The target is a cupin domain-containing protein from a Candidatus Saccharibacteria bacterium.

Target sequence: MFEARDGYERSVLLTENDFKSDTKLQLMRLAPGQSIKPHHHNTRTECFRIVSAEGQIKINGDVVAQTENDVVLCEPGDVHEFINTSTKEALTVLVVLTNDPGNQDMIWEQ

Starting minibinder sequence: RERIVNAKQLEHFAEILKRLLFRVGSFGDEDDPKGFSPAQKREIIELLSDFLVNVRAAPRRAAEAEARRARAQ

Modelled complex:
Amino acid sequence: MFEARDGYERSVLLTENDFKSDTKLQLMRLAPGQSIKPHHHNTRTECFRIVSAEGQIKINGDVVAQTENDVVLCEPGDVHEFINTSTKEALTVLVVLTNDPGNQDMIWEQ
Amino acid sequence: RERIVNAKQLEHFAEILKRLLFRVGSFGDEDDPKGFSPAQKREIIELLSDFLVNVRAAPRRAAEAEARRARAQ
Repeated sequence: MFEARDGYERSVLLTENDFKSDTKLQLMRLAPGQSIKPHHHNTRTECFRIVSAEGQIKINGDVVAQTENDVVLCEPGDVHEFINTSTKEALTVLVVLTNDPGNQDMIWEQ
Repeated sequence: RERIVNAKQLEHFAEILKRLLFRVGSFGDEDDPKGFSPAQKREIIELLSDFLVNVRAAPRRAAEAEARRARAQ
């Protein structure tokens, strides 16, 4: 179910074809000590929920979520970053997203 | 700048999550277009249900946290 990406794993659970709308549901999983560098989207809107265990989701430099069941809204232009601060456990984040034009909408800050 | 909860966008995602739950729940046991096992389908429904609960709670949690900070000042 999980496929390797640059610095994390992703499982696409449901897509636009499943909903007849511009919506995807996916899981992200970061191994201990992994992070996803700061980036933003110009059109994609995302909503995150930390499923397990603990880590940091930052929006515009501020830690906005750290523990299980924390929810984060990430609007276009929000610079966001994921950090698994654990040395032992994976950080799993459930993502629902809309208005995704594709990979070109991934704008890295560094 | 203080992180402001966008209640309108959160309600939009709550509606999306409700539609996702309805769609997955409508998959037949033998005619599942995604090929999910019954156990996988239950897990996805549980993940979505938990997500919806927490999205609906987020505006209240933010308001309570803000009120707590205001009392501490």

All structures and binding outcomes here were predicted from models of the binder with its target, and none was measured.

The first variant combined L10A, D50S and F51Q. Binder Leu10 had grazed target Cys47, Val71 and Leu73, Asp50 had brushed target Arg49, and Phe51 had rested on target Cys47, Phe48, Arg49, Leu94 and Val96. Computed binding went down. Ser50 hydrogen-bonded to Arg49, but Ala10 made no lasting contact and Gln51 kept only Arg49. Uncovering the largely hydrophobic strand surface beneath the ring probably cost more than the new bond returned.

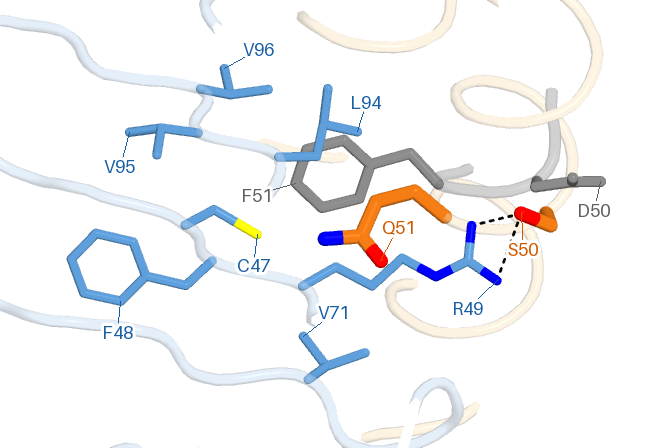
F51Q and D50S near target Cys47, Arg49 and Leu94, with old side chains gray, new ones orange and target residues blue. Here and below, any dashes link polar atoms that lie close in one sampled model; the discussion ignores those that don't recur across predictions.

R1H, L47K and R61Q came next. Binder Arg1 had no stable partner, Leu47 on the second helix lay against target Val51, and Arg61 skimmed target Asn69. The modelled interaction got weaker. Lys47 still reached Val51, His1 grazed target Asp62, and Gln61 lost touch. A charge beside the nonpolar valine may have been unfavorable, though the contacts changed too little to establish a cause.

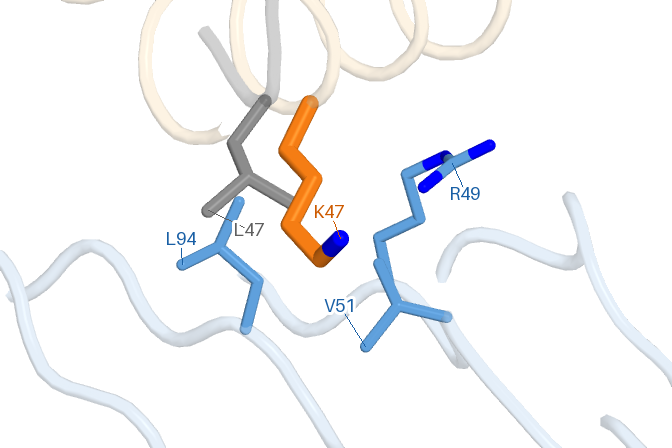
L47K beside target Arg49, Val51 and Leu94.

Another variant carried N6H, L10K and F51Y. Binder Asn6 had touched target Leu73 and hydrogen-bonded to Glu75, while Leu10 and Phe51 faced the strands around target Cys47. The set was predicted to be strongly deleterious, and the binder could not be placed reliably. Burying a lysine charge or a tyrosine hydroxyl could have been responsible.

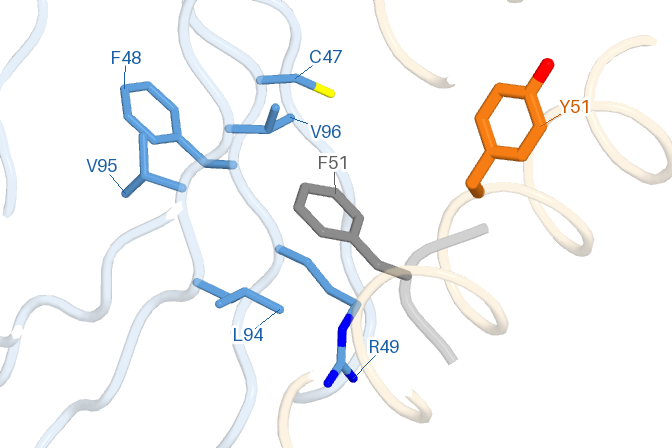
F51Y, overlaid on the earlier design's pose, among target Cys47, Arg49, Leu94 and Val96.

Q9G, F13L and F51L replaced a glutamine resting on target Leu73 and two interface phenylalanines. Phe13, on the binder's first helix, had spanned target Thr45, Glu46, Cys47, Leu73 and Val96. Computed binding fell sharply. Leu13 retained only Cys47 and Gly9 hardly reached Leu73, whereas Leu51 still met target Cys47, Arg49 and Leu94 and added Val71. Leucine seemed unable to cover the broad patch at position 13, and glycine may have loosened the helix.

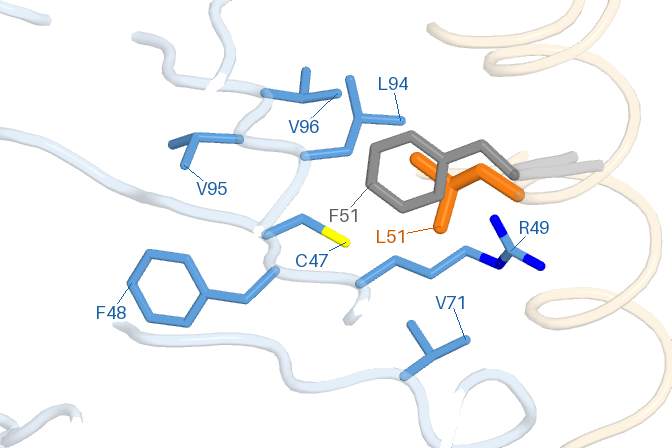
F51L facing target Cys47, Arg49, Val71 and Leu94.

F13Q, L47D and D50Y altered the binder's ring over target Cys47, its leucine against Val51 and its aspartate near Arg49. This was a much poorer predicted binder, with no dependable placement on the target. Putting polar or charged groups in place of two hydrophobic contact residues was a plausible cause.

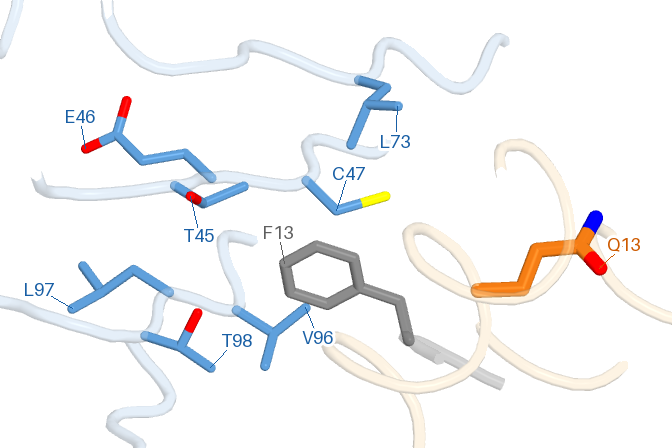
F13Q, superimposed on the earlier design's pose, near target Thr45, Cys47, Leu73 and Val96.

F13Y added a hydroxyl to the same ring, alongside R23E and R61F. Binder Arg23 had leaned on target Phe19 and hydrogen-bonded to the Asp18 backbone, and Arg61 had lightly touched target Asn69. The combination was expected to hurt badly, and the model gave no trustworthy arrangement. Crowding by the hydroxyl or repulsion from Asp18 was possible, but no contacts were available to check either idea.

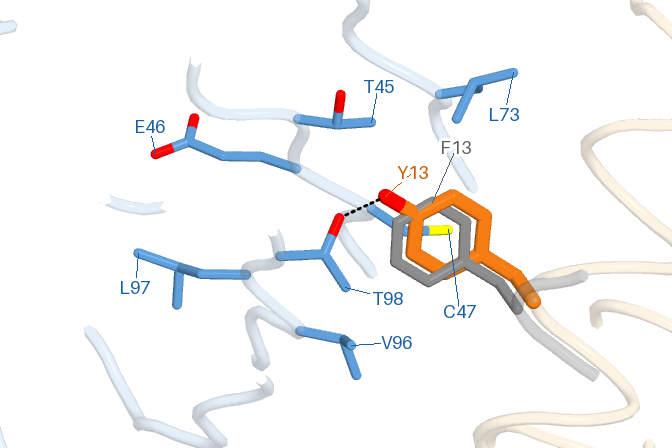
F13Y beside target Thr45, Cys47, Val96 and Thr98.

The next variant brought R1S, L20M and F51H. Binder Arg1 had been free, Leu20 had met target Phe19 and Thr23, and Phe51 had covered the patch around target Arg49 and Leu94. Computed binding went up, and all three mutations entered the running best. Ser1 stayed free, while Met20 reached target Leu14, Phe19 and Leu25. His51 preserved the old contacts except Val96, and binder Ile16 gained target Thr98. Flexible methionine may have fitted its hydrophobic hollow better, while histidine offered a flat but polar ring beside Arg49.

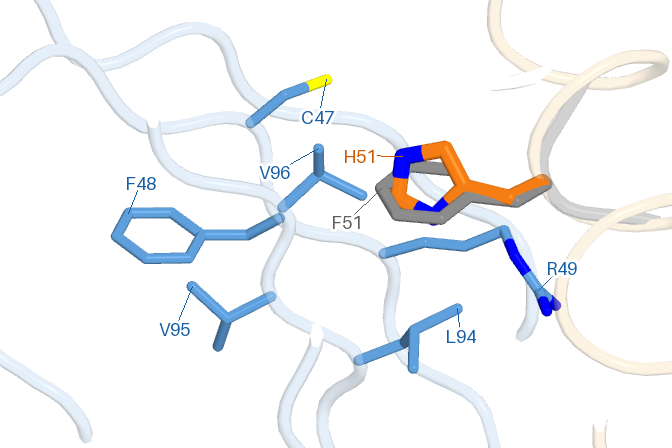
F51H against target Cys47, Phe48, Arg49 and Leu94.

On that new background came L17I, R23E and K34A. Binder Leu17 had grazed target Val96, Arg23 had bonded to the backbone of target Asp18, and Lys34 had formed a salt bridge with its side chain. The set was predicted to be neutral and was not kept. Ile17 behaved like leucine, Glu23 held only target Phe19, and Ala34 made no contact. The bonds to Asp18 appeared dispensable, or were offset by gains such as a hydrogen bond from binder His51 to target Arg49. R23E alone thus seemed unlikely to explain the earlier collapse.

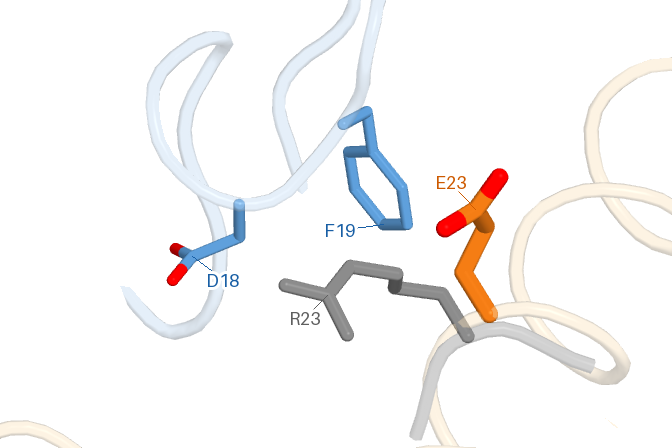
R23E next to target Asp18 and Phe19.

Q9M, D32N and K34H changed the glutamine on target Leu73, a loop aspartate with no partner, and the lysine paired with target Asp18. The modelled interaction got stronger, making this the running best. Met9 extended across target Thr45 and Leu73, His34 hydrogen-bonded to Asp18 and touched target Leu14, and Asn32 remained unengaged. Added nonpolar contact at both sites, with a polar link to Asp18 preserved, may have accounted for the gain.

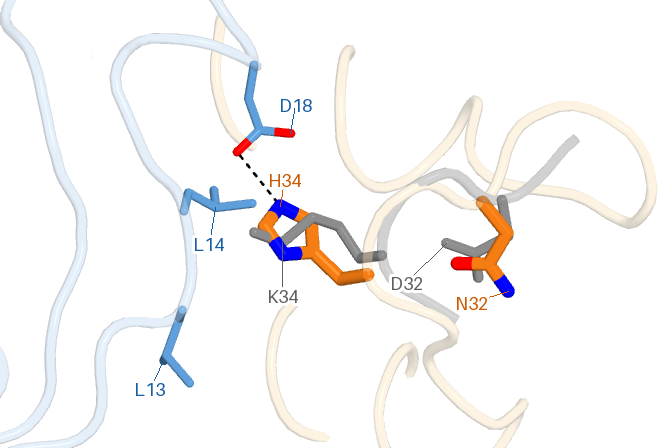
K34H and D32N near target Leu13, Leu14 and Asp18.

L10I, F13L and L48N followed. Binder Leu10 had lain against target Leu73, Phe13 now stretched from target Thr45 to Thr98, and Leu48 had met target Leu25. Computed binding dropped steeply, and no convincing pose emerged. Shrinking the ring while making a leucine contact polar probably undermined both binder helices at once.

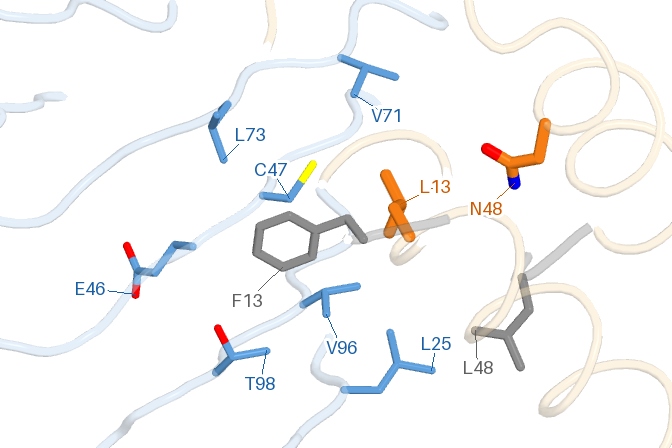
F13L and L48N with target Leu25, Cys47, Leu73 and Val96.

A7P, G25R and P59A all fell at helical binder positions without steady target contacts. They were predicted to be beneficial and were carried forward. None of the new residues engaged the target, but binder Val5 gained target Leu73, Ala58 gained Val71, and His51 hydrogen-bonded to Arg49, while Asn6 lost its bond to Glu75. The effect may have come through the fold: proline suits the start of a helix, whereas arginine and alanine generally support a helix better than glycine and proline.

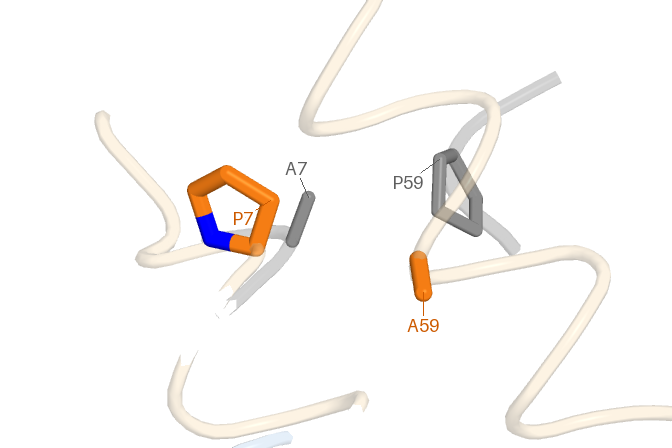
A7P and P59A, with no target residue close enough to be drawn.

The following variant held N6H, M20A and N54D. Binder Asn6 had skimmed target Leu73 and Glu75, Met20 had contacted target Phe19, Leu25 and Val96, and Asn54 had sat against target Arg49 and Asn69. Computed binding was essentially unchanged, so the running best stood. His6 remained peripheral and Ala20 kept only Phe19, but Asp54 formed a salt bridge with Arg49, as did binder Arg23 with target Asp18. These charge pairs may have compensated for the lost packing.

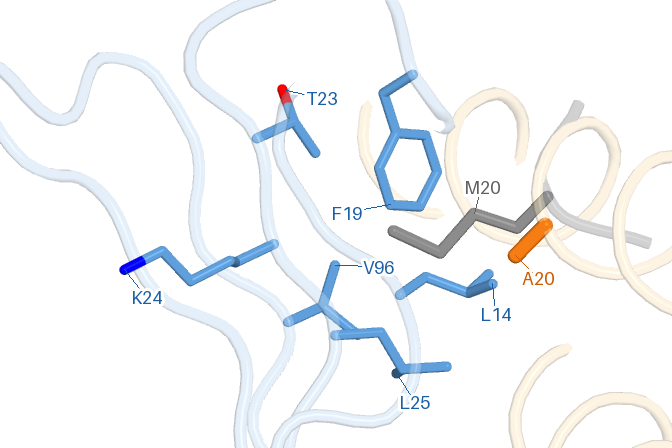
M20A near target Phe19, Leu25 and Val96.

R3I, F13L and P33L were then combined. Binder Arg3 had touched target Ile59, hydrogen-bonded to the Leu73 backbone and paired with Asp78. Phe13 had occupied its patch around target Cys47, and Pro33 had brushed target Asp18. The modelled interaction became far weaker. Ile3 found only target Val64, Leu33 had no partner, and Leu13 was again reduced to Cys47. Losing both the ring's coverage and the arginine's polar links was the likely reason.

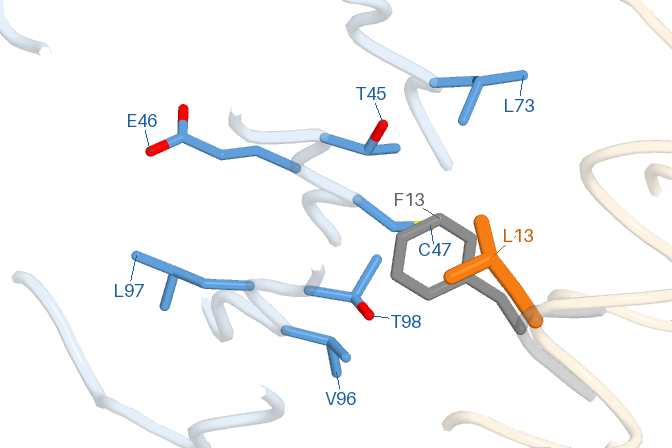
F13L over target Thr45, Cys47, Leu73 and Val96.

N6L, M20W and N54L put hydrophobic replacements at the binder's light contact with target Leu73 and Glu75, in the hollow by Phe19 and Leu25, and beside Arg49 and Asn69. The result was a much poorer predicted binder. Leu6 disengaged, Leu54 kept its neighbors, and Trp20 spread onto target Leu14, Thr23 and Lys24 as well. Yet binder Ile16 lost target Thr98, Phe27 lost Leu14, and Arg23 lost its bond to Asp18. The bulky indole may have pried the first helix out of position.

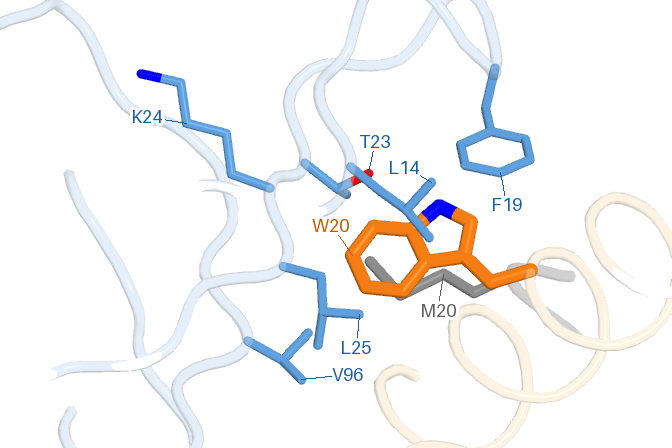
M20W among target Leu14, Phe19, Thr23, Lys24, Leu25 and Val96.

I16N, H34Y and L48G replaced the binder's partners for target Thr98, Asp18 and Leu25, respectively. Together they were expected to hurt. Asn16 hydrogen-bonded to target Thr23, and Tyr34 bonded to the Asp18 backbone and touched target Phe19. However, both Gly48 and binder Met20 were out of contact with Leu25. The new bonds apparently could not repay exposing that leucine, and glycine may also have destabilized the second helix.

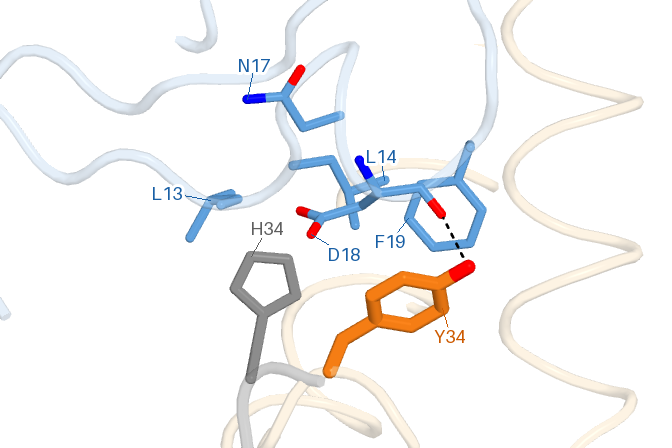
H34Y beside target Leu14, Asp18 and Phe19.

F13Y returned with H51W and N54Q. Binder Phe13 had covered target Thr45 through Cys47, Leu73, Val96 and Thr98. His51 had touched target Cys47 and Leu94 and bonded to Arg49, and Asn54 had met target Arg49 and Asn69. Computed binding declined. Tyr13 hydrogen-bonded to Thr98 and the Thr45 backbone, Gln54 bonded to Asn69, and Trp51 covered more surface but lost the Arg49 bond. Binder Val5 and Leu10 left Leu73 and Met9 left Thr45, suggesting that the larger rings displaced their neighbors.

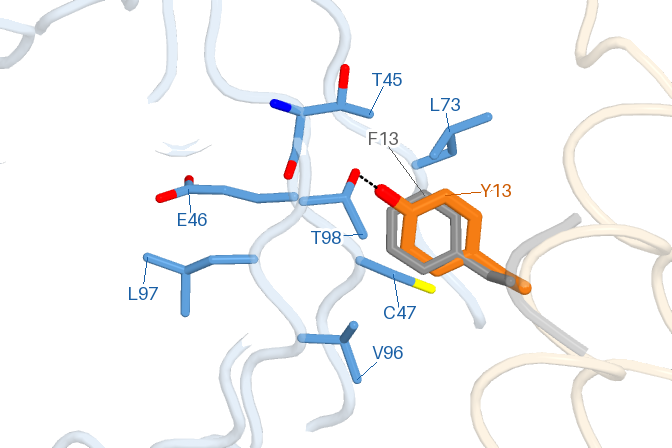
F13Y against target Thr45, Cys47, Leu73, Val96 and Thr98.

N6S, V24A and H51I changed the binder's marginal contact with target Leu73 and Glu75, its valine on Leu14, and its histidine bonded to Arg49. The set was predicted to be severely deleterious, leaving the binding position uncertain. Isoleucine offered neither a flat face nor a hydrogen-bonding side chain, which may have compounded the trimming of the Leu14 contact.

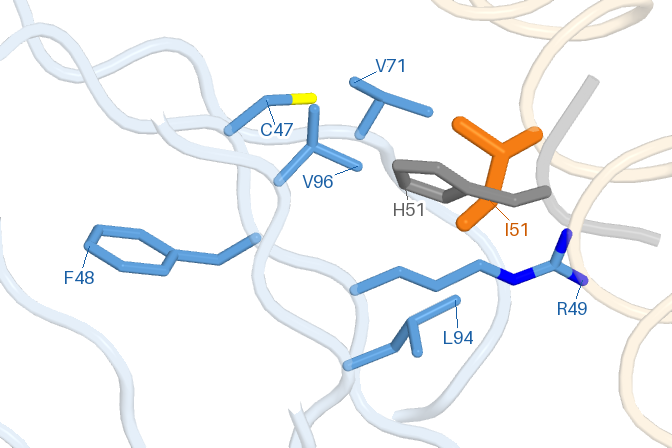
H51I near target Cys47, Arg49 and Leu94.

F13I, F27V and L47I introduced beta-branched side chains. Binder Phe13 had lain across the Cys47 patch of the target, Phe27 had touched target Leu14, and Leu47 had met target Val51 while bonding through its backbone to Arg49. The modelled interaction weakened greatly. Ile13 held only Cys47, Val27 lost contact, and Ile47 shifted to target Leu94. The smaller replacements probably lacked the reach of the two rings.

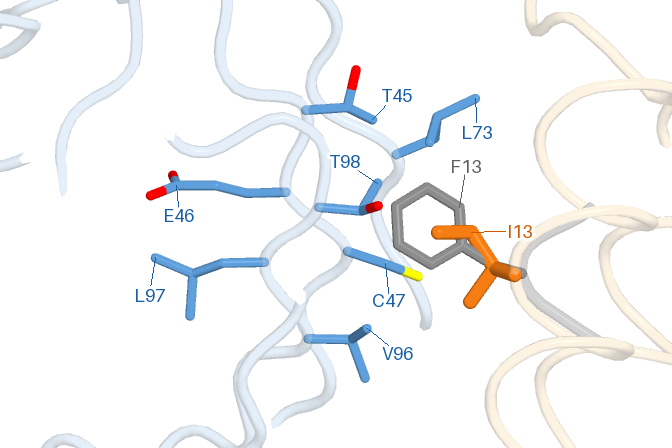
F13I facing target Thr45, Cys47, Leu73 and Val96.

The overall best carried R1S, A7P, Q9M, L20M, G25R, D32N, K34H, F51H and P59A. It was a far better predicted binder than the start, with a confidently modelled interface.

Final sequence: SERIVNPKMLEHFAEILKRMLFRVRSFGDEDNPHGFSPAQKREIIELLSDHLVNVRAAARRAAEAEARRARAQ

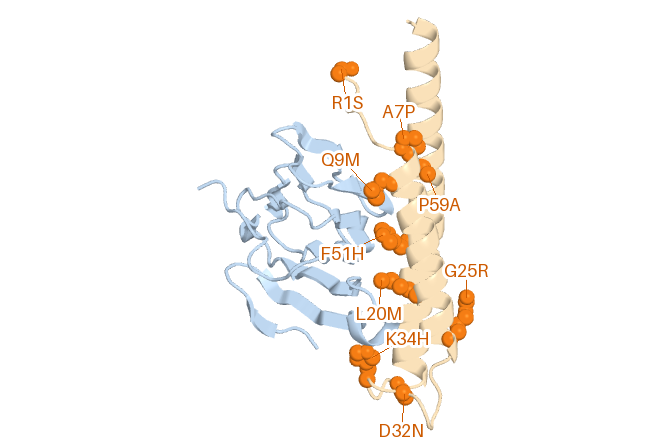
The final complex, with the target pale blue, the binder pale orange and side chains that differ from the start as orange spheres.

The predictions favored two binder helices covering the target's largely hydrophobic strands, although mutations always came in groups, so individual preferences remained inferences. The clearest was phenylalanine at binder position 13, over target Cys47, Leu73 and Val96: every variant with Leu, Ile, Gln or Tyr there lowered computed binding. Position 51 appeared to suit a compact ring beside target Arg49 and Leu94, either histidine or phenylalanine, while variants with Gln, Leu, Ile, Tyr or Trp fared worse.

Around these, the favored design used methionines at binder positions 9 and 20, Val24 and Phe27 on target Leu14, and Leu47 and Leu48 on target Val51 and Leu25. At the edges, binder Arg3 paired with target Asp78, and Arg23 and His34 bonded to target Asp18, though the Asp18 links seemed more expendable. Helix-friendly residues away from the interface accompanied a predicted gain too. The models argued against shrinking or polarizing the leucines at 47 and 48, placing tryptophan at 20 or 51, and adding hydrogen bonds at the expense of existing hydrophobic packing.